Recognition of a clostridial HPr protein by a nanobody

The target is an HPr family phosphocarrier protein from Clostridia, and its site is a mostly helical patch bordered by loops.

Target sequence: MVTEKFTVKNEQGLHMRPAGVLSKAAAKYPCEVKLNVGDKQINAKSIMMIIGGCIKCGMEVEVVCNGEQETECLAELKELFLSGFGE

Starting nanobody: EVQLVESGGGLVQPGGSLRLSCAASGFTDDDYLDSWVRQAPGKGLEWVSYILESLGIINYADSVKGRFTISRDNSKNTLYLQMNSLRAEDTASYYCARTSDAGKGIPVWGQGTLVTVSS

The predicted pose of the binder on its target:
């Protein structure tokens, strides 16, 4: 299990496009991928759960990768958070 | 005013097929997350399929993979669900839903169309 916290840079938060980019990237990996945001735990492989999480600009998100390729998964998701998901 | 209207539901025998349609009107965004959701009698909502064309995302619930196909005709502003090899457990009300950034991530829902799979 590997974890790291990121702050959401996107002005509109993890709206439809960044939620799609995040879920698509997470789905490539066999490990479990969760987002901890406040008291919520969100399946990062589900665009619907990410959008429903109402994750806004400035919120802190803990990414948890657990299983096969967990380190590679976290590294890719880190780059996405740091780049604002291409926005 | 935005609106989604489902059609194409009905009574069908096991092994049969139906094509559901969802006509959209009044939407002004250029990108949408469109989905089909079903509710079997006495059960909760189950996501069946969704599509976000701009990112090449199409997904299906395991229970319908290989049997159902989601598609969209942008010239008609219509979302489709082709349902093949239908089973009794597919009996449900089927709803389309559309999420857009202009709607701030809040989905717009249709009224639903009933699919009954029975001998």
């Amino acid at each position: 299990m590997v974890t790291e916290k990121f702050t959401v840079k996107n002005e509109q938060g993890l709206h439809m496009r960044p939620a799609g980019v995040l879920s698509k990237a997470a789905a490539k990996y066999p490990c479990e991928v969760k987002l901890n945001v406040g008291d919520k735990q969100i399946n990062a492989k589900s665009i619907m759960m990410i959008i429903g999480g109402c994750i806004k600009c400035g919120m802190e998100v803990e990414v948890v990768c657990n299983g096969e390729q967990e380190t590679e998964c976290l590294a890719e998701l880190k780059e996405l958070f740091l780049s604002g998901f291409g926005e | 005013e935005v609106q989604l209207v489902e059609s194409g539901g009905g009574l069908v025998q096991p092994g049969g097929s139906l094509r559901l349609s969802c006509a959209a009107s009044g939407f002004t965004d250029d990108d949408y997350l469109d989905s089909w959701v079903r509710q079997a009698p006495g059960k909760g909502l189950e996501w069946v399929s969704y599509i976000l064309e701009s990112l090449g995302i199409i997904n299906y619930a395991d229970s319908v993979k290989g049997r159902f196909t989601i598609s969209r005709d942008n010239s008609k502003n219509t979302l489709y669900l082709q349902m093949n090899s239908l089973r009794a457990e597919d009996t449900a009300s089927y709803y389309c839903a559309r999420t857009s950034d202009a709607g701030k991530g809040i989905p717009v829902w249709g009224q639903g169309t009933l699919v009954t799979v029975s001998s």

Numbering runs sequentially along each chain and follows no antibody scheme. The structures, and every change in binding described here, are computed predictions rather than measurements.

The target's helices contribute Met16, Arg17, Gly20, Val21, Ser23, Lys24, Ile47, Met48 and Ile51, and its loops add Leu14, His15, Lys45 and Ser46. The nanobody's Leu33, Trp47 and Tyr50 gather around target Met48, while its Leu55 and Ile57 lie over Gly20 and its Asp101 hydrogen-bonds to His15. Each round edits the template, the best design so far, which is initially the starting nanobody.

The first round makes L33H in CDR1, which the model finds strongly unfavorable to binding. Leu33 packs against target Met16, Ile47 and Met48, whereas the variant has no reliable pose. A polar ring probably suits this greasy patch poorly.

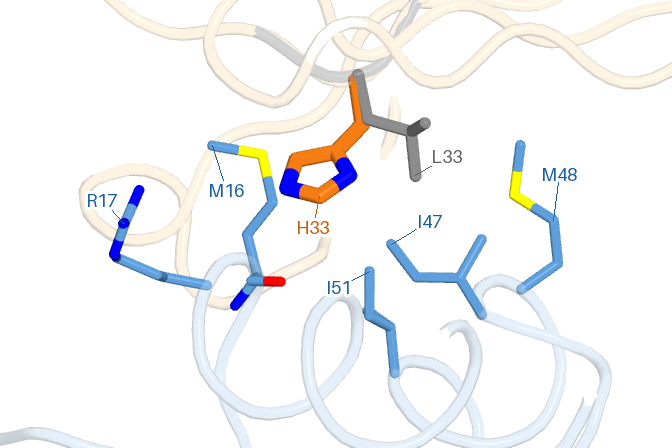
L33H laid onto the earlier pose near Met16, Ile47 and Met48, with the old side chain gray, the new one orange and target residues blue. Only one of the repeated predictions is pictured each time, with dashes for its possible hydrogen bonds; a bond that most other predictions lack is treated as absent in the text.

Relative to the template, D31I with L33Y is predicted to disfavor complex formation strongly. Both original CDR1 residues touch target Met16, and the variant cannot be placed with confidence. The lost charge or the added bulk could be responsible.

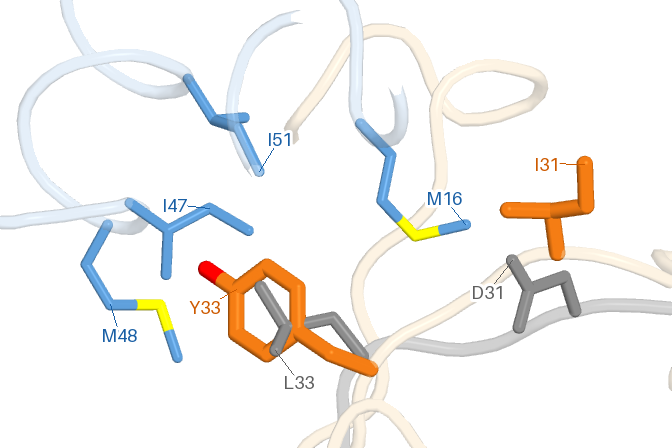
L33Y and D31I laid onto the earlier pose near target Met16, Ile47, Met48 and Ile51.

The computed binding call for L33W is a large loss. Again no dependable pose emerges. Tryptophan is largely hydrophobic, so the result suggests that the space beside target Ile47 and Met48 selects for leucine's size and shape too.

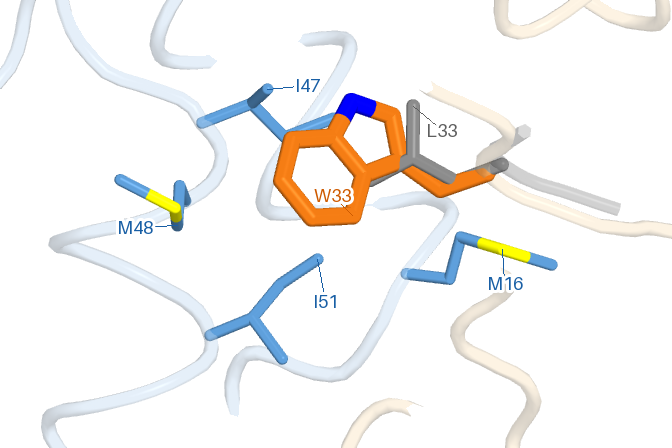
L33W with target Met16, Ile47, Met48 and Ile51.

Placed in the template, S54L in CDR2 with S100T in CDR3 appears unfavorable to predicted binding. The serines only graze target Arg17 and Met16, respectively. The variant's pose is uncertain, and the contacts do not explain the decline.

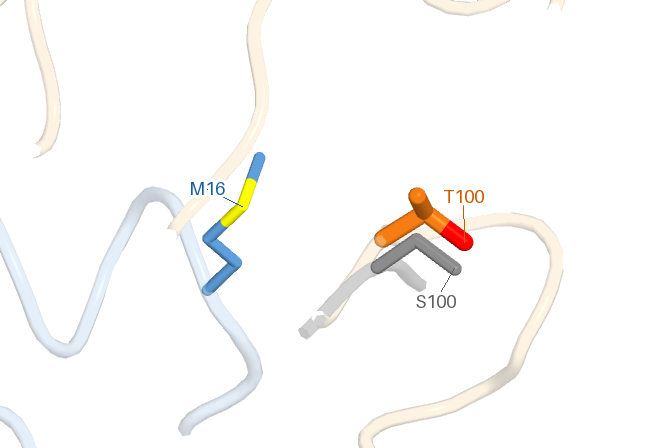
S100T beside target Met16.

Relative to the template, L52M in CDR2 is predicted to favor complex formation, and it is carried forward. Both side chains pack on target Met16. Nanobody Asp101 gains packing there, while Asp31 loses it and Thr99 eases away from target Ile51. Flexible methionine may let its neighbors settle differently.

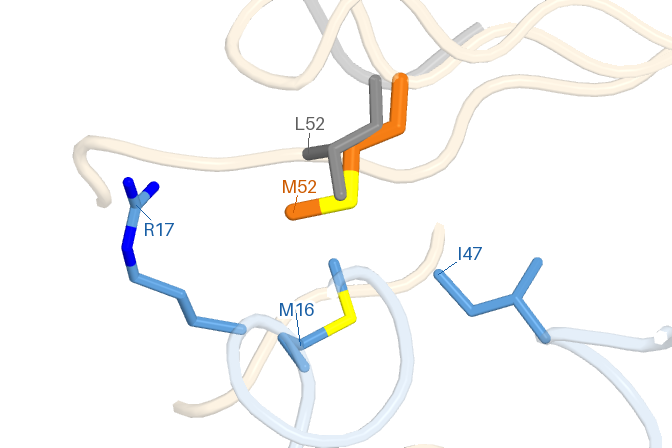
L52M with target Met16, Arg17 and Ile47.

For I57F in CDR2, the modelled call is a large loss of binding. Ile57 rests on target Gly20, where the absence of a side chain lets a partner approach the helix closely. Phenylalanine merely brushes Ser23, and nanobody Asp101 loses its packing on Met16 as Asp31 regains its own. The ring may be too broad to sit there.

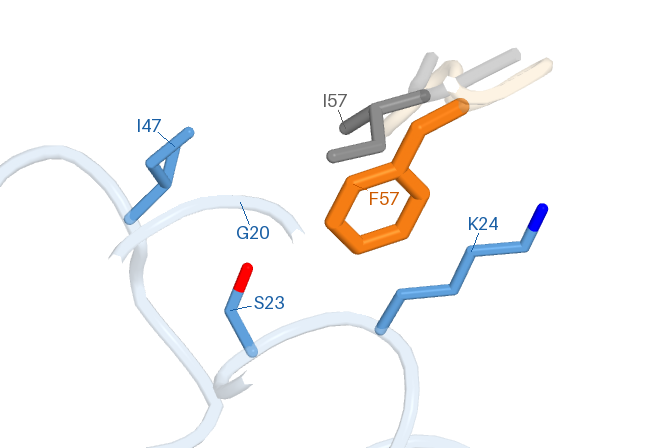
I57F with target Gly20, Ser23, Lys24 and Ile47.

In the model, Y50M in CDR2 seems unfavorable to binding. Tyr50 spans target Ile47 and Met48, while methionine reaches only Ile47. A broad aromatic face probably covers this pair better than a narrow chain can.

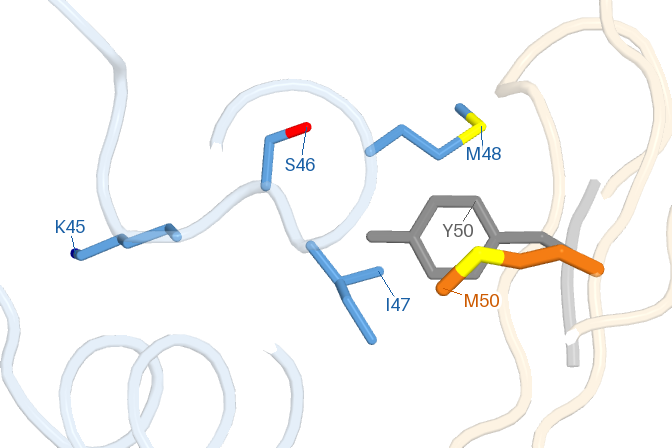
Y50M with target Lys45, Ser46, Ile47 and Met48.

Compared with the template, A102S in CDR3 is expected to favor complex formation, and it joins L52M. Neither alanine nor serine makes lasting contact with the target, and nanobody Leu33 and Met52 both stop packing on Met16. The contacts leave the gain unexplained, though an effect on loop shape is possible.

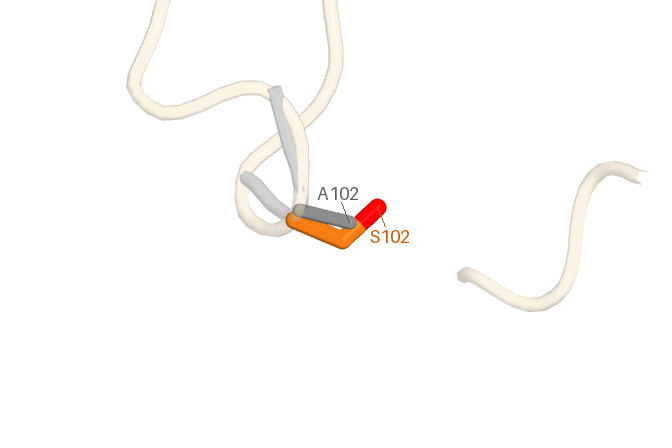
A102S, with no target residue close enough to be drawn.

The predicted binding call for L33W with I57L is a large loss. Trp33 gains target Met16 and keeps Ile47 but gives up Met48, as does nanobody Tyr50. Leu57 retains Lys24 but leaves Gly20. Two patches loosen together, and although tryptophan has already fared badly alone, the leucine's share is unknown.

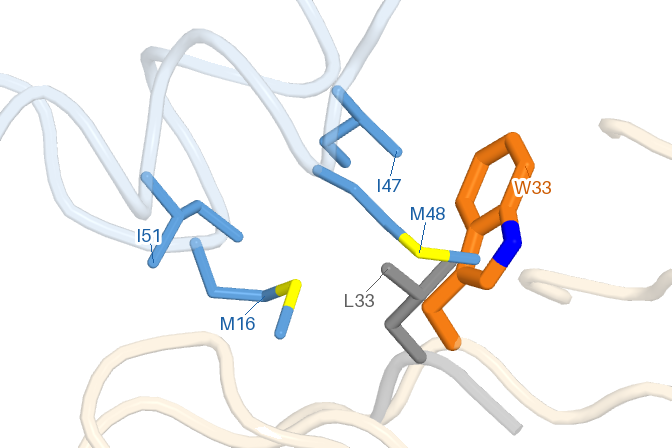
L33W with target Met16, Ile47, Met48 and Ile51.

When placed in the template, D101N in CDR3 is computed to be very unfavorable to binding. Asp101 packs on target His15 and Met16 and hydrogen-bonds to both His15 and the Met16 backbone. Asparagine keeps only the His15 bond, and new packing by nanobody Met52 on Met16 and Arg17 does not compensate. The two side chains are nearly the same size, so the carboxylate, with two charged acceptor oxygens, is probably what matters.

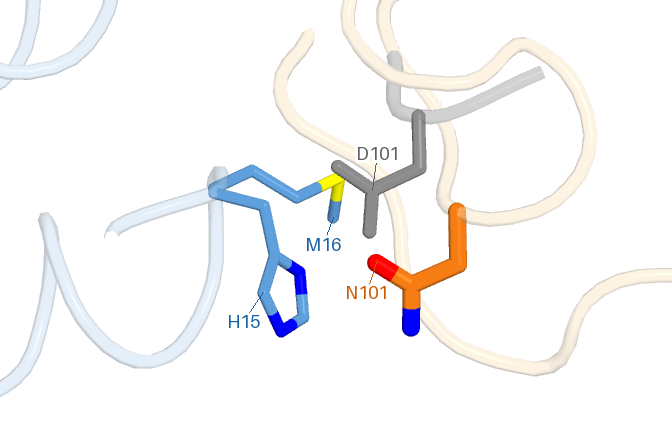
D101N with target His15 and Met16.

Relative to the template, T99D with G105K, both in CDR3, strongly disfavors the modelled complex. Asp99, like threonine, only skims target Met16 and Ile51, and Lys105 loses glycine's faint touch on Ile51. Nanobody Asp31, Leu33 and Met52 all gain packing on Met16, to no avail. Charges beside this nonpolar surface may be costly, but the two edits cannot be separated.

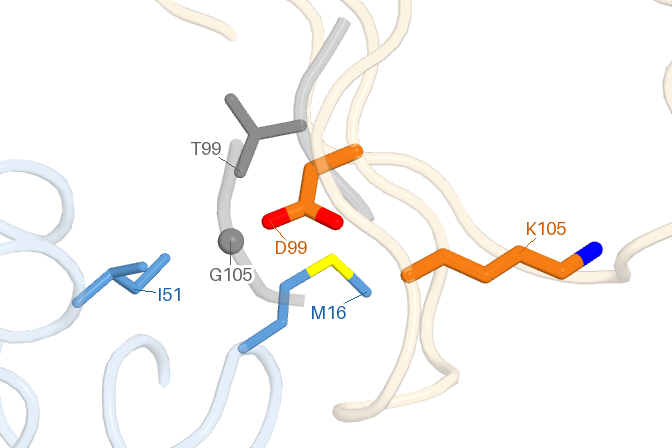
T99D and G105K with target Met16 and Ile51.

For Y32I in CDR1 with L55Y in CDR2, the expected binding call is a large loss. Position 32 remains at the fringe of target Met16. Tyr55 preserves leucine's packing on Gly20 and Val21 and its backbone hydrogen bond to Lys24, and adds packing on that lysine. Nanobody Met52 gains Met16 and Ile47, but Asp31 loses the salt bridge to Arg17 that it makes in the template. That ion pair may be worth more than the added packing.

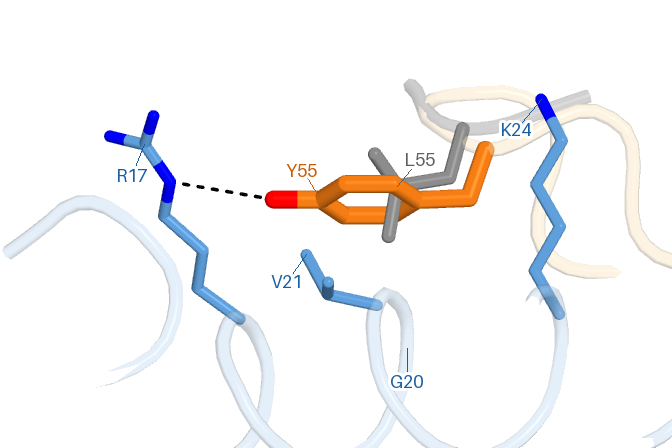
L55Y with target Arg17, Gly20, Val21 and Lys24.

Y32H with G105M, placed in the template, seems favorable to predicted binding, and both edits are kept. His32 grazes target Met16 much as tyrosine does. Where Gly105 scarcely reaches Ile51, Met105 packs on His15, Met16 and Ile51, and nanobody Asp31 adds packing on Arg17. A long, uncharged chain filling vacant space is a plausible explanation, although neither edit is tested alone.

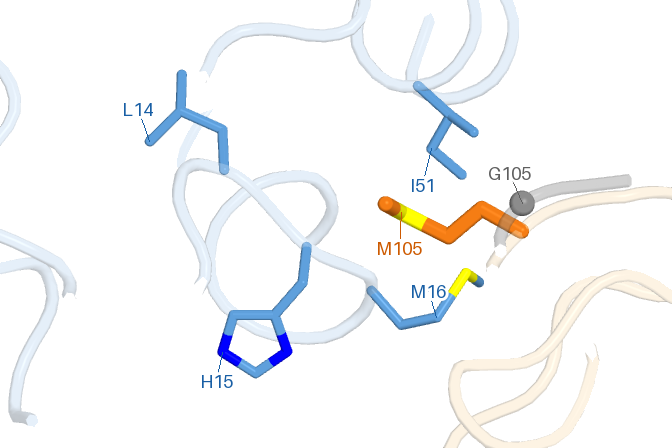
G105M with target Leu14, His15, Met16 and Ile51.

Against this template, D31I is predicted to disfavor complex formation strongly. Isoleucine still packs on target Arg17 but cannot form the salt bridge, and a new contact between nanobody Met52 and target Ile47 does not offset the loss. This single edit points to the charge as the valuable feature at position 31.

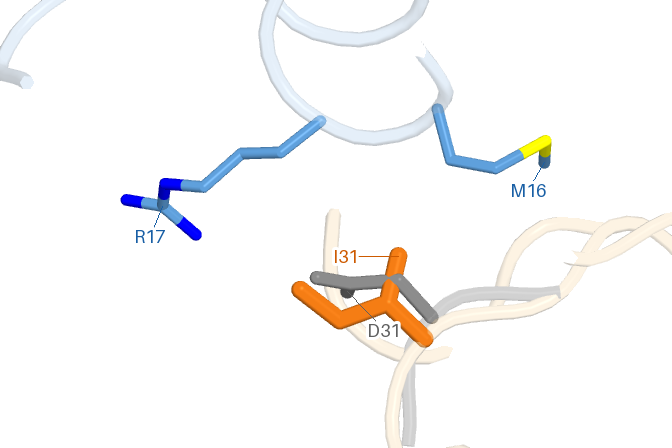
D31I with target Met16 and Arg17.

The modelled binding call for H32N with S100A is a large loss. Both positions lie at the edge of target Met16 before and after. Nanobody Asp31 loses packing on Arg17, while Leu33 gains Met16 and Asp101 gains a hydrogen bond to the Arg17 backbone. These mixed shifts do not account for so large a decline.

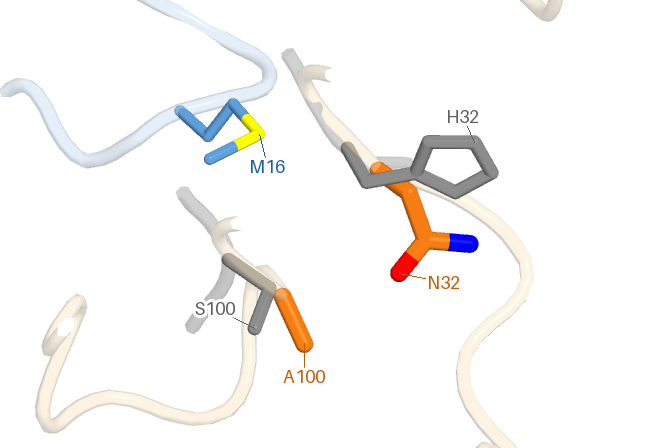
S100A and H32N beside target Met16.

In the template, D101F is predicted to be highly unfavorable to binding. Phenylalanine packs on target Gln12 and His15 but loses both hydrogen bonds and the packing on Met16. As with asparagine, a neutral replacement seems unable to do the carboxylate's work.

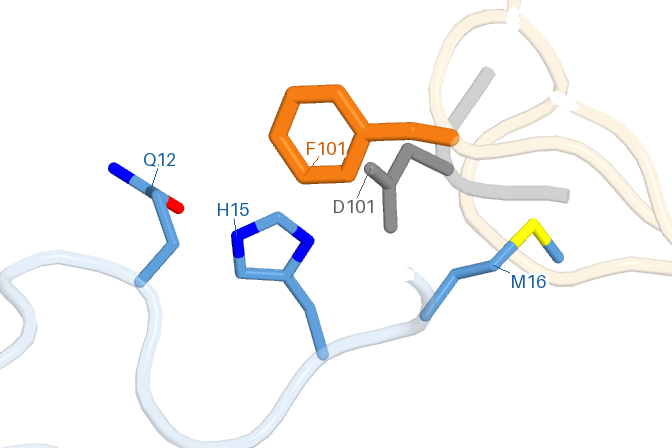
D101F with target Gln12, His15 and Met16.

The best design overall carries Y32H, L52M, A102S and G105M. It is predicted to bind far better than the starting nanobody, and its interface is modelled with confidence.

Final nanobody: EVQLVESGGGLVQPGGSLRLSCAASGFTDDDHLDSWVRQAPGKGLEWVSYIMESLGIINYADSVKGRFTISRDNSKNTLYLQMNSLRAEDTASYYCARTSDSGKMIPVWGQGTLVTVSS

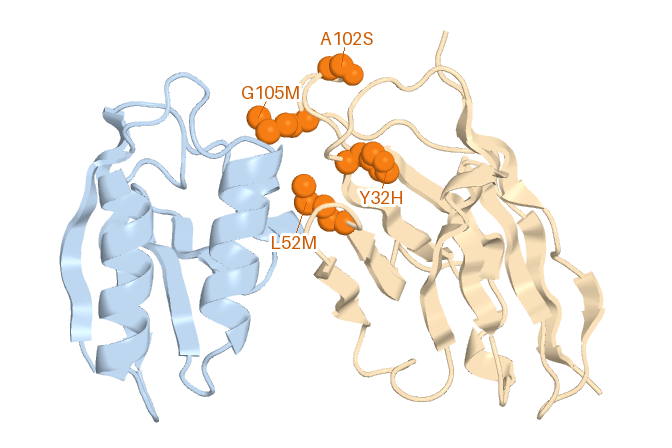
The final complex, with the target pale blue, the nanobody pale orange and the side chains that differ from the start as orange spheres.

For this target, the predictions favor two acidic anchors beside a closely fitted hydrophobic surface. Nanobody Asp31 pairs with target Arg17, and Asp101 hydrogen-bonds to His15 and the Met16 backbone. Target Ile47 and Met48 are best covered by a compact leucine at 33 and an aromatic ring at 50, with framework Trp47 also on Met48. Aliphatic Leu55 and Ile57 suit the helix around Gly20. Methionine at 105, introduced together with His32, reaches His15, Met16 and Ile51, while Met52 and Ser102 help without steady packing of their own in the final model. The predictions argue against neutralizing either aspartate, against rings at 33 or 57 and, less certainly, against tyrosine at 55 or charges at 99 and 105. Extra packing that comes at the expense of an anchor is not favored.